# Binding a strand edge on a PRC-barrel domain protein

An exposed β-strand poses a double chemical problem: its backbone needs hydrogen-bond partners, and the side chains around it need neighbours of suitable shape and charge. On this target, a PRC-barrel domain protein from Archaeoglobi, those side chains mix hydrophobic groups with lysine and arginine.

Target sequence: MIGEISTLLGLKVYTDEGRYVGVVKDLVLDVENRRIKSLAISDYNKTLINSKAKGVLIPYRLVKAVGDIVIVKDVFKAKKEED

Starting minibinder, 94 residues: SKYDVDVEVEKDIWNGKEQPVFYIFISGDSPVALVMAIPANSEFQGGYPTLIEIIADEIKEVYEVEDEEEVKEVAEEIAEEIKEKIEELEEEEN

Backbone model:
């Protein structure tokens, strides 16, 4: 788990529908349970997340896979369909 | 208010069951936007934290807010919106 924490920093995040979310900038840890609570995302896709904030916290339970990129469940409201 | 809140509900697989899940998007006059996910079939029962406490704890942890009353008021507003959406879903089950 510890090695995976350092590997997450800097990874690009995509949804399981292929939509770009942003870049993992930092992690929020649940120290009592020794687990990752959230991903702090920077340079995020404003089409998916309409906010003025500098970053977005996404709960780690949305993460479906971690490899060369991070895949999260696509729960974002922005339009998913295009002609 | 200092916080922009948007609550969405979507049927989703959670703990092996398809159920309504609430996705809470919090932003506003803060450096960080927050996304939360709360399944509808939990958190309101005895022995578990109340929905308001769950939401308030997350906001407090993320935003490092010293005014706990302000955080609790925002959490109450979010919890009320969630309850309204649950009632709407129940009315549509017929």
């Amino acid at each position: 788990m510890i090695g995976e924490i350092s590997t997450l920093l800097g990874l690009k995040v995509y949804t399981d529908e292929g939509r770009y979310v942003g870049v993992v900038k930092d992690l929020v840890l649940d120290v009592e349970n020794r687990r990752i609570k959230s991903l702090a995302i920077s340079d995020y896709n404003k089409t998916l997340i309409n906010s003025k904030a500098k970053g977005v916290l996404i709960p780690y339970r949305l993460v479906k896979a971690v490899g060369d990129i991070v895949i999260v469940k696509d729960v974002f409201k922005a339009k998913k369909e295009e002609d | 208010s200092k916080y922009d809140v948007d609550v969405e509900v979507e049927k989703d697989i959670w703990n092996g069951k398809e159920q309504p899940v609430f996705y809470i998007f919090i932003s506003g006059d803060s450096p960080v936007a927050l996304v939360m996910a709360i399944p509808a079939n939990s958190e309101f029962q005895g022995g578990y934290p109340t929905l308001i406490e769950i939401i308030a704890d997350e906001i407090k942890e993320v935003y490092e807010v010293e005014d706990e009353e302000e955080v609790k008021e925002v959490a109450e507003e979010i919890a009320e919106e969630i309850k309204e959406k649950i009632e709407e879903l129940e009315e549509e089950e017929n």

The binder's third strand pairs with target Gly55 and Leu57. Its first two strands reach target Arg61 and the loop from Lys73 to Lys77, while its first helix faces target Lys37. All structures and binding outcomes here come from computation, not measurement.

Each mutant is built on, and compared with, the best design so far, called the reference. Changes are always in the binder.

## D6Y, D12E and V32L

On the first strand, Asp6 grazes target Lys77 and Asp12 forms a salt bridge with target Lys73. Loop residue Val32 rests on target Val56 and Leu57. The mutant ranks worse and is dropped. It has no reliable bound model, so the cause could be lost charge, altered reach or leucine's different branching.

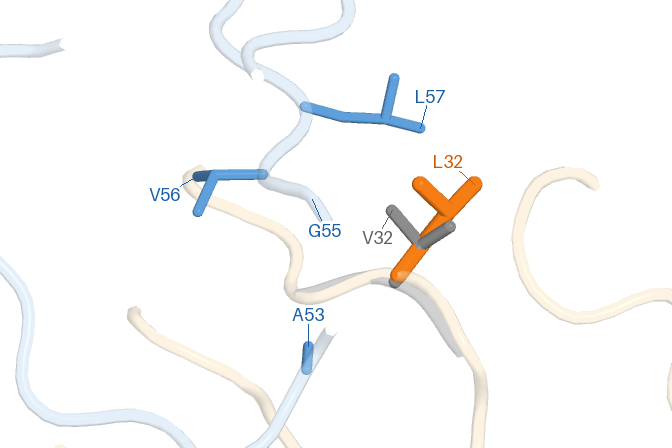
V32L near target Val56 and Leu57, with the old side chain gray, the new one orange and target residues blue. Only one of the repeated predictions is pictured each time, with dashes for its possible hydrogen bonds; the discussion ignores those that don't recur across predictions.

## S27T and L34V

Loop residue Ser27 brushes target Ser51, and Leu34 on the third strand lies against target Leu57. Predicted affinity is lower, so the start remains the reference. The bound arrangement is uncertain, but valine may be too short to cover target Leu57.

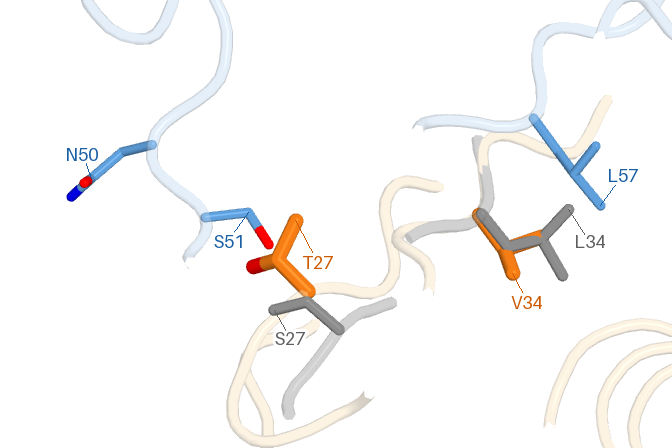
S27T and L34V with target Asn50, Ser51 and Leu57.

## E10D and E61D

Glu10 on the first strand just reaches target Val75, while helical Glu61 pairs with target Lys37. The ranking is essentially unchanged, and the reference stays. Asp61 keeps its salt bridge and Asp10 gains one with target Lys73, so an extra ion pair need not bring a net benefit.

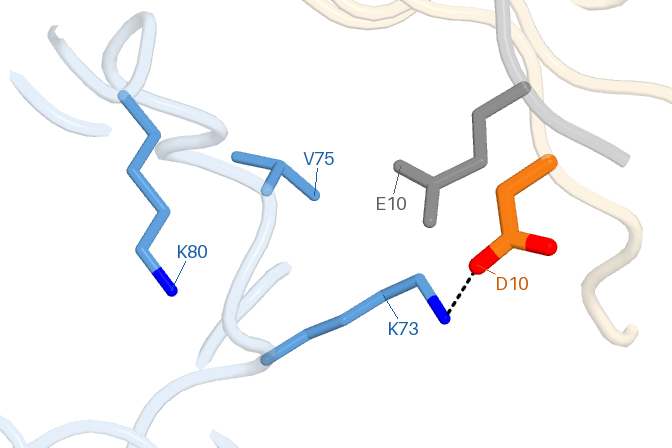
E10D with target Lys73, Val75 and Lys80.

## P31K and L34R

Loop residue Pro31 makes backbone hydrogen bonds with target Lys54 and Gly55, and Leu34 contacts target Leu57. These changes are predicted to destabilize the complex and are discarded. No dependable pose emerges. Lysine may loosen the loop, or arginine may suit its hydrophobic neighbour poorly.

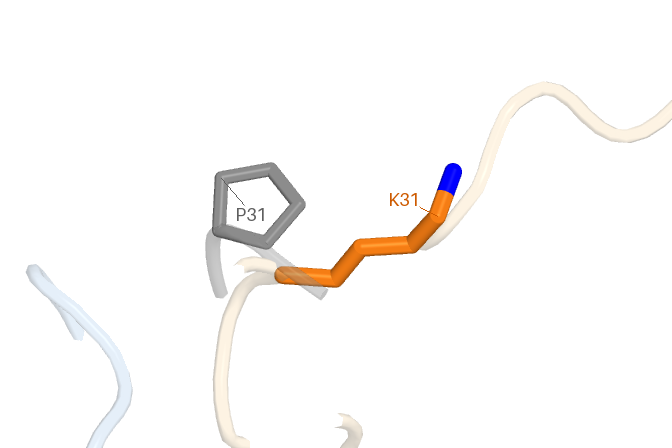
P31K laid onto the reference's pose, with no target residue close enough to draw.

## S27T and V32I

Ser27 lies at the fringe of target Ser51, and Val32 sits on target Val56 and Leu57. This mutant ranks better and becomes the reference. Thr27 now packs against target Ser51, Ile32 keeps both partners, and binder Asp12 gains a salt bridge with target Arg61. Each change adds one carbon, which plausibly tightens the fit. The result also suggests that L34V was the liability when paired with S27T.

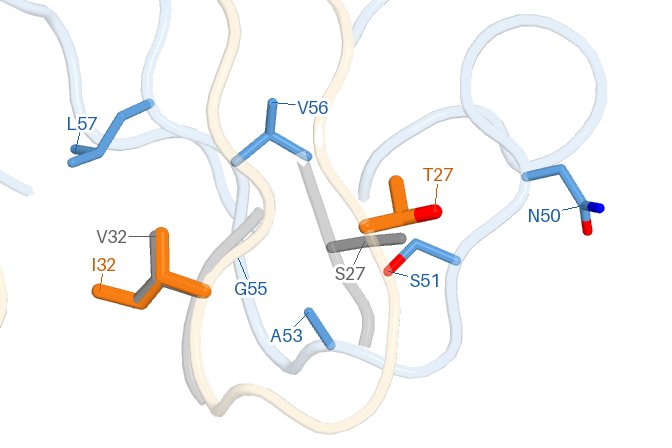
V32I and S27T with target Ser51, Val56 and Leu57.

## A37R and E58K

Ala37 on the third strand touches target Arg61, and helical Glu58 pairs with target Lys37. Predicted affinity is far lower, and neither change is kept. The pose is unresolved, but repulsion is a likely cause, since both changes bring positive charge toward positive target residues.

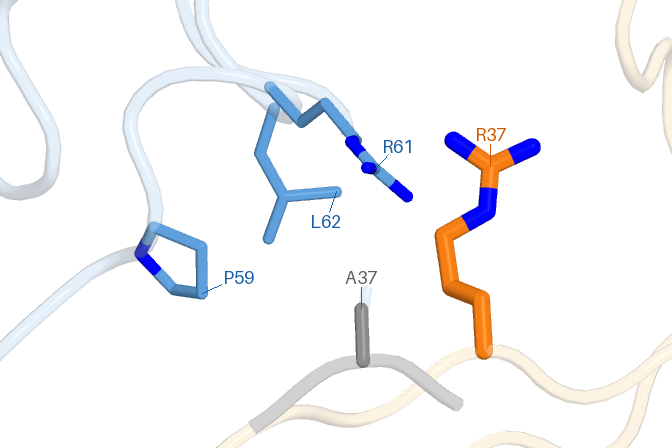
A37R with target Pro59, Arg61 and Leu62.

## W14Y and A33K

Trp14 on the first strand lies against target Arg61. Ala33 on the third makes backbone hydrogen bonds with target Gly55 and Leu57 and touches target Val56. The mutant ranks far worse and is set aside. With no trustworthy pose, crowding by lysine and reduced coverage by tyrosine both remain possible explanations.

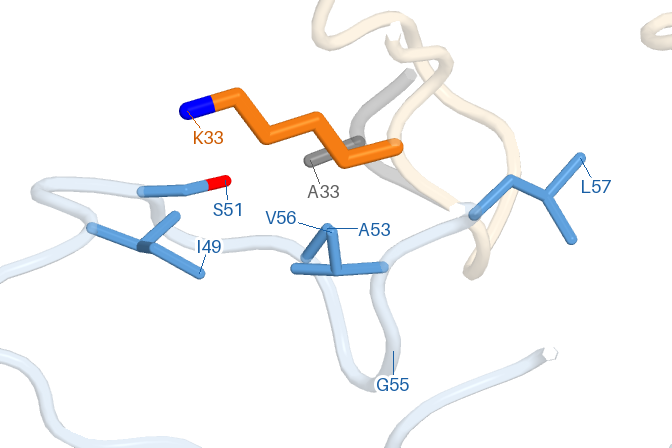
A33K with target Ile49, Gly55, Val56 and Leu57.

## Y23V and E61M

Tyr23 on the second strand spans target Leu62 and Val75, while Glu61 pairs with target Lys37. The changes are predicted to destabilize the complex greatly, so the reference holds. Although the new contacts are unknown, valine offers less packing surface and methionine cannot form a salt bridge.

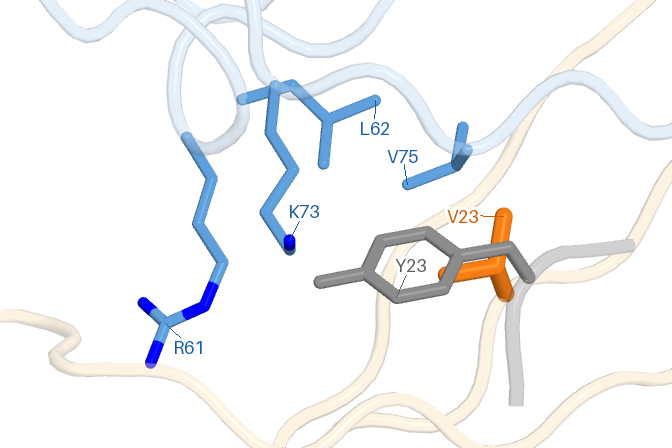
Y23V with target Arg61, Leu62, Lys73 and Val75.

## E8R, E10Q and E58N

Glu8 and Glu10 on the first strand touch target Lys77 and Lys73 respectively, and Glu58 pairs with target Lys37. This combination ranks worse and is dropped. Arg8 only skims target Val75 to Lys77, Gln10 contacts target Val75, and Asn58 grazes target Leu57 with the salt bridge gone. Removing three acids and adding a base probably suits this lysine-rich surface poorly.

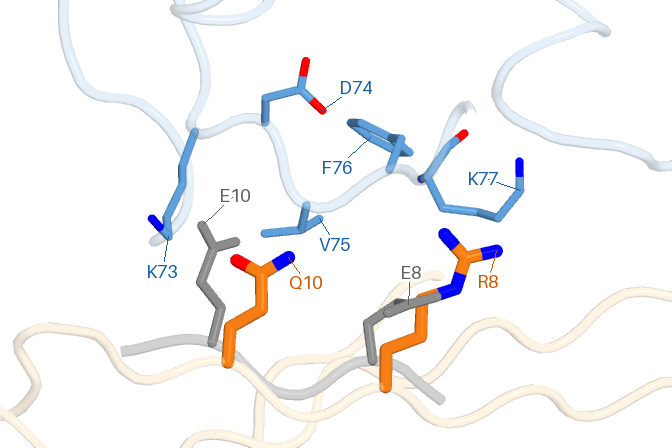
E10Q and E8R along the target loop from Lys73 to Lys77.

## E8V and I32T

Glu8 leans on target Lys77, and Ile32 on target Val56 and Leu57. Predicted affinity is higher, and both changes enter the reference. Val8 lightly touches target Val75, while Thr32 keeps isoleucine's partners. These contacts do not explain the gain, though valine's preference for strands may contribute.

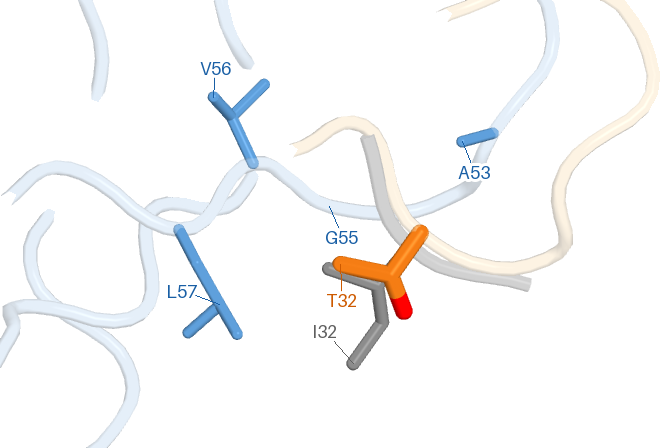
I32T with target Ala53, Gly55, Val56 and Leu57.

## I13L, W14Y and T27I

On the first strand, Ile13's backbone hydrogen-bonds to target Arg61, which Trp14 also contacts. Thr27 touches target Ser51. The mutant ranks far worse and is not retained. It cannot be placed reliably. W14Y now appears in two large losses, which casts suspicion on it without isolating it.

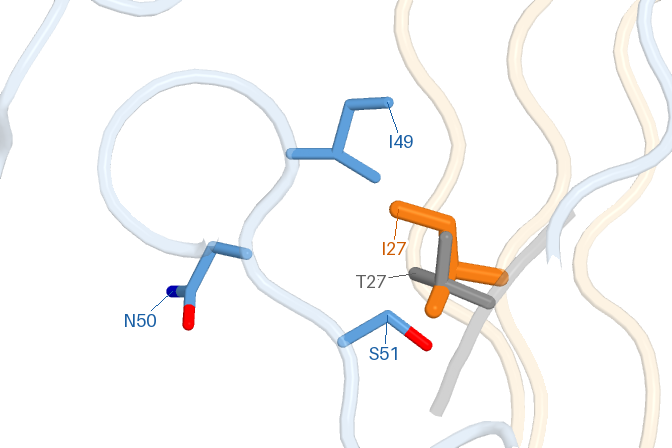
T27I with target Ile49, Asn50 and Ser51.

## T27W and V35L

Thr27 meets target Ser51. Val35 on the third strand makes a backbone hydrogen bond with target Leu57 and rests on target Ile58 and Pro59. Predicted affinity is much lower, leaving the reference in place. There is no convincing pose; tryptophan may overfill the loop site, or leucine's shape may fit poorly.

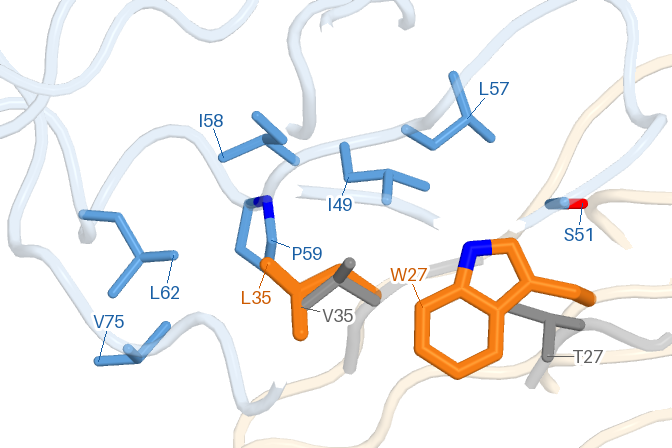
V35L and T27W with target Ser51, Leu57, Ile58 and Pro59.

## F25L, A33P and E58I

Phe25 on the second strand contacts target Val75 and Phe76, Ala33 pairs with the target strand, and Glu58 bridges to target Lys37. The set is predicted to destabilize the complex severely and is discarded. No clear pose results. Proline lacks the backbone NH used in strand pairing, making it a likely cause, although the lost acid may matter too.

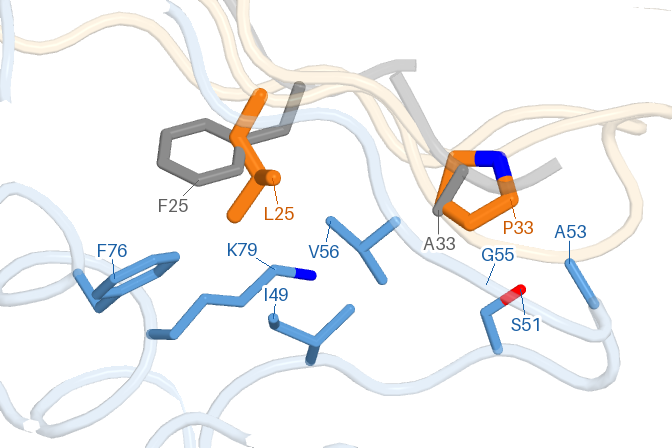
A33P and F25L with target Ile49, Gly55, Val56 and Phe76.

## S30Q and T32I

In the loop before the third strand, Ser30 grazes target Ala53 and Thr32 contacts target Val56 and Leu57. The mutant ranks better and takes over as the reference. Gln30 remains peripheral, while Ile32 covers target Gly55 as well as both earlier partners. Restored hydrophobic packing may explain the gain, which would suggest that E8V drove the previous one.

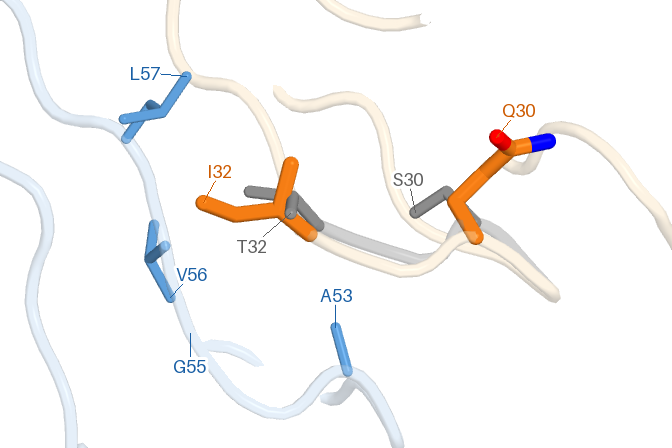
T32I and S30Q with target Ala53, Gly55, Val56 and Leu57.

## V8E and A33K

Val8 just reaches target Val75, and Ala33 sits against target Val56 within the strand pairing. Predicted affinity is far lower, so both changes are dropped. The pose is again uncertain. Because earlier references accommodate Glu8, the likelier problem is Lys33, now present in two large losses.

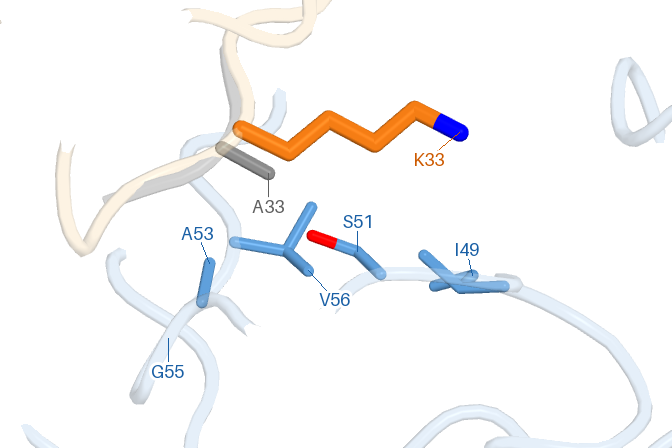
A33K with target Ile49, Ser51, Gly55 and Val56.

## F22A, F25L and V35F

On the second strand, Phe22 has no consistent target contact and Phe25 touches target Val75 and Phe76. Val35 rests on target Ile58 and Pro59. Together the changes are predicted to stabilize the complex, and all are carried forward.

Phe35 keeps valine's contacts and extends to target Leu62, Val75 and Phe76, while Leu25 turns to target Ile49. Binder Glu10 and Asp12 gain salt bridges with target Lys73. The smaller residue at 25 may make room for the ring at 35, though no change is tested alone.

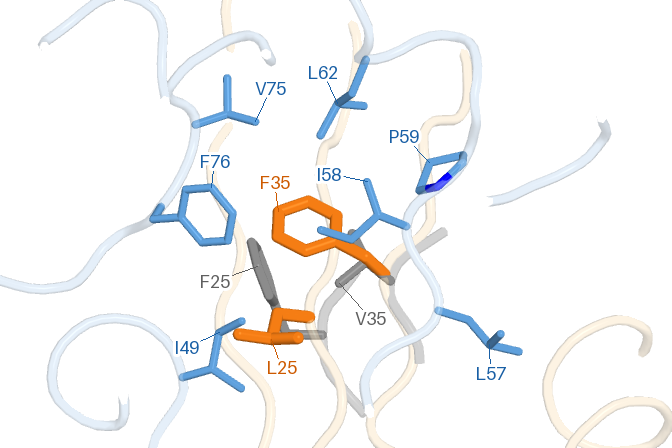
V35F and F25L with target Ile49, Ile58, Pro59, Leu62, Val75 and Phe76.

## V8Q and Y23L

Val8 now contacts target Val75 and Lys77, and Tyr23 covers target Leu62, Lys73 and Val75. The mutant ranks worse, and the reference stands. Gln8 hydrogen-bonds to the backbone of target Val75 and still touches target Lys77, but Leu23 retains only target Val75. Binder Leu25 also loses target Ile49, and Phe35 loses target Leu62. The lost packing probably outweighs the new bond.

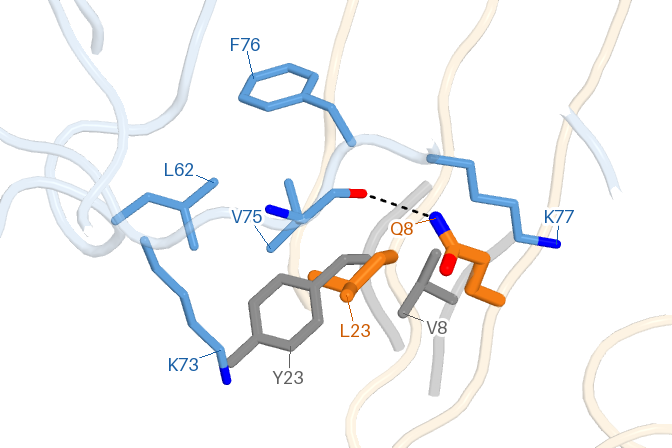
Y23L and V8Q with target Leu62, Lys73, Val75 and Lys77.

## The resulting design

The best design carries E8V, F22A, F25L, S27T, S30Q, V32I and V35F. It ranks far better than the start, and its interface is predicted with confidence.

Final sequence: SKYDVDVVVEKDIWNGKEQPVAYILITGDQPIALFMAIPANSEFQGGYPTLIEIIADEIKEVYEVEDEEEVKEVAEEIAEEIKEKIEELEEEEN

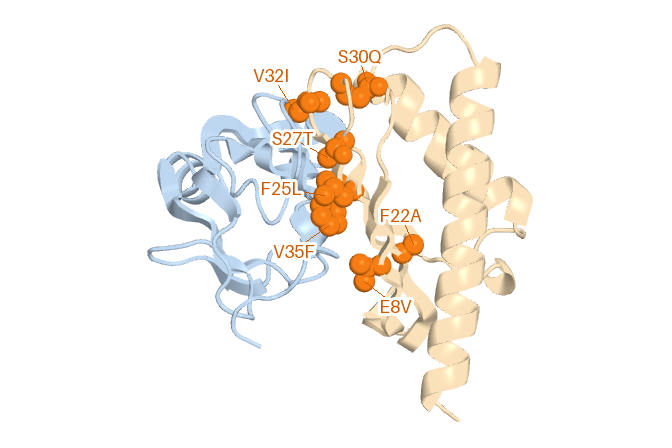
The whole final complex, with the target pale blue, the binder pale orange and side chains that differ from the start as orange spheres.

## What this target wants from a binder

The predictions favor backbone pairing of binder positions 33 and 35 with target Gly55 and Leu57, surrounded by hydrophobic packing. That means a small alanine at 33, β-branched isoleucine at 32, leucine at 34, and phenylalanine at 35 combined with leucine at 25. Around this core, they favor binder Tyr23 over target Leu62 and Val75, Trp14 against target Arg61, a compact threonine at 27 and valine at 8.

At the rim they favor acids. Binder Glu10 and Asp12 pair with target Lys73, Glu61 with target Lys37, and Glu81 with target Lys77. Binder Glu58 also seems worth keeping, although its salt bridge appears only in earlier references.

Because the changes come in groups, the cautions are inferences. The predictions argue against lysine or proline at 33, bulky hydrophobic residues at 27, smaller side chains at 14 or 23, valine or arginine at 34, and new positive charge facing the target's lysines and Arg61.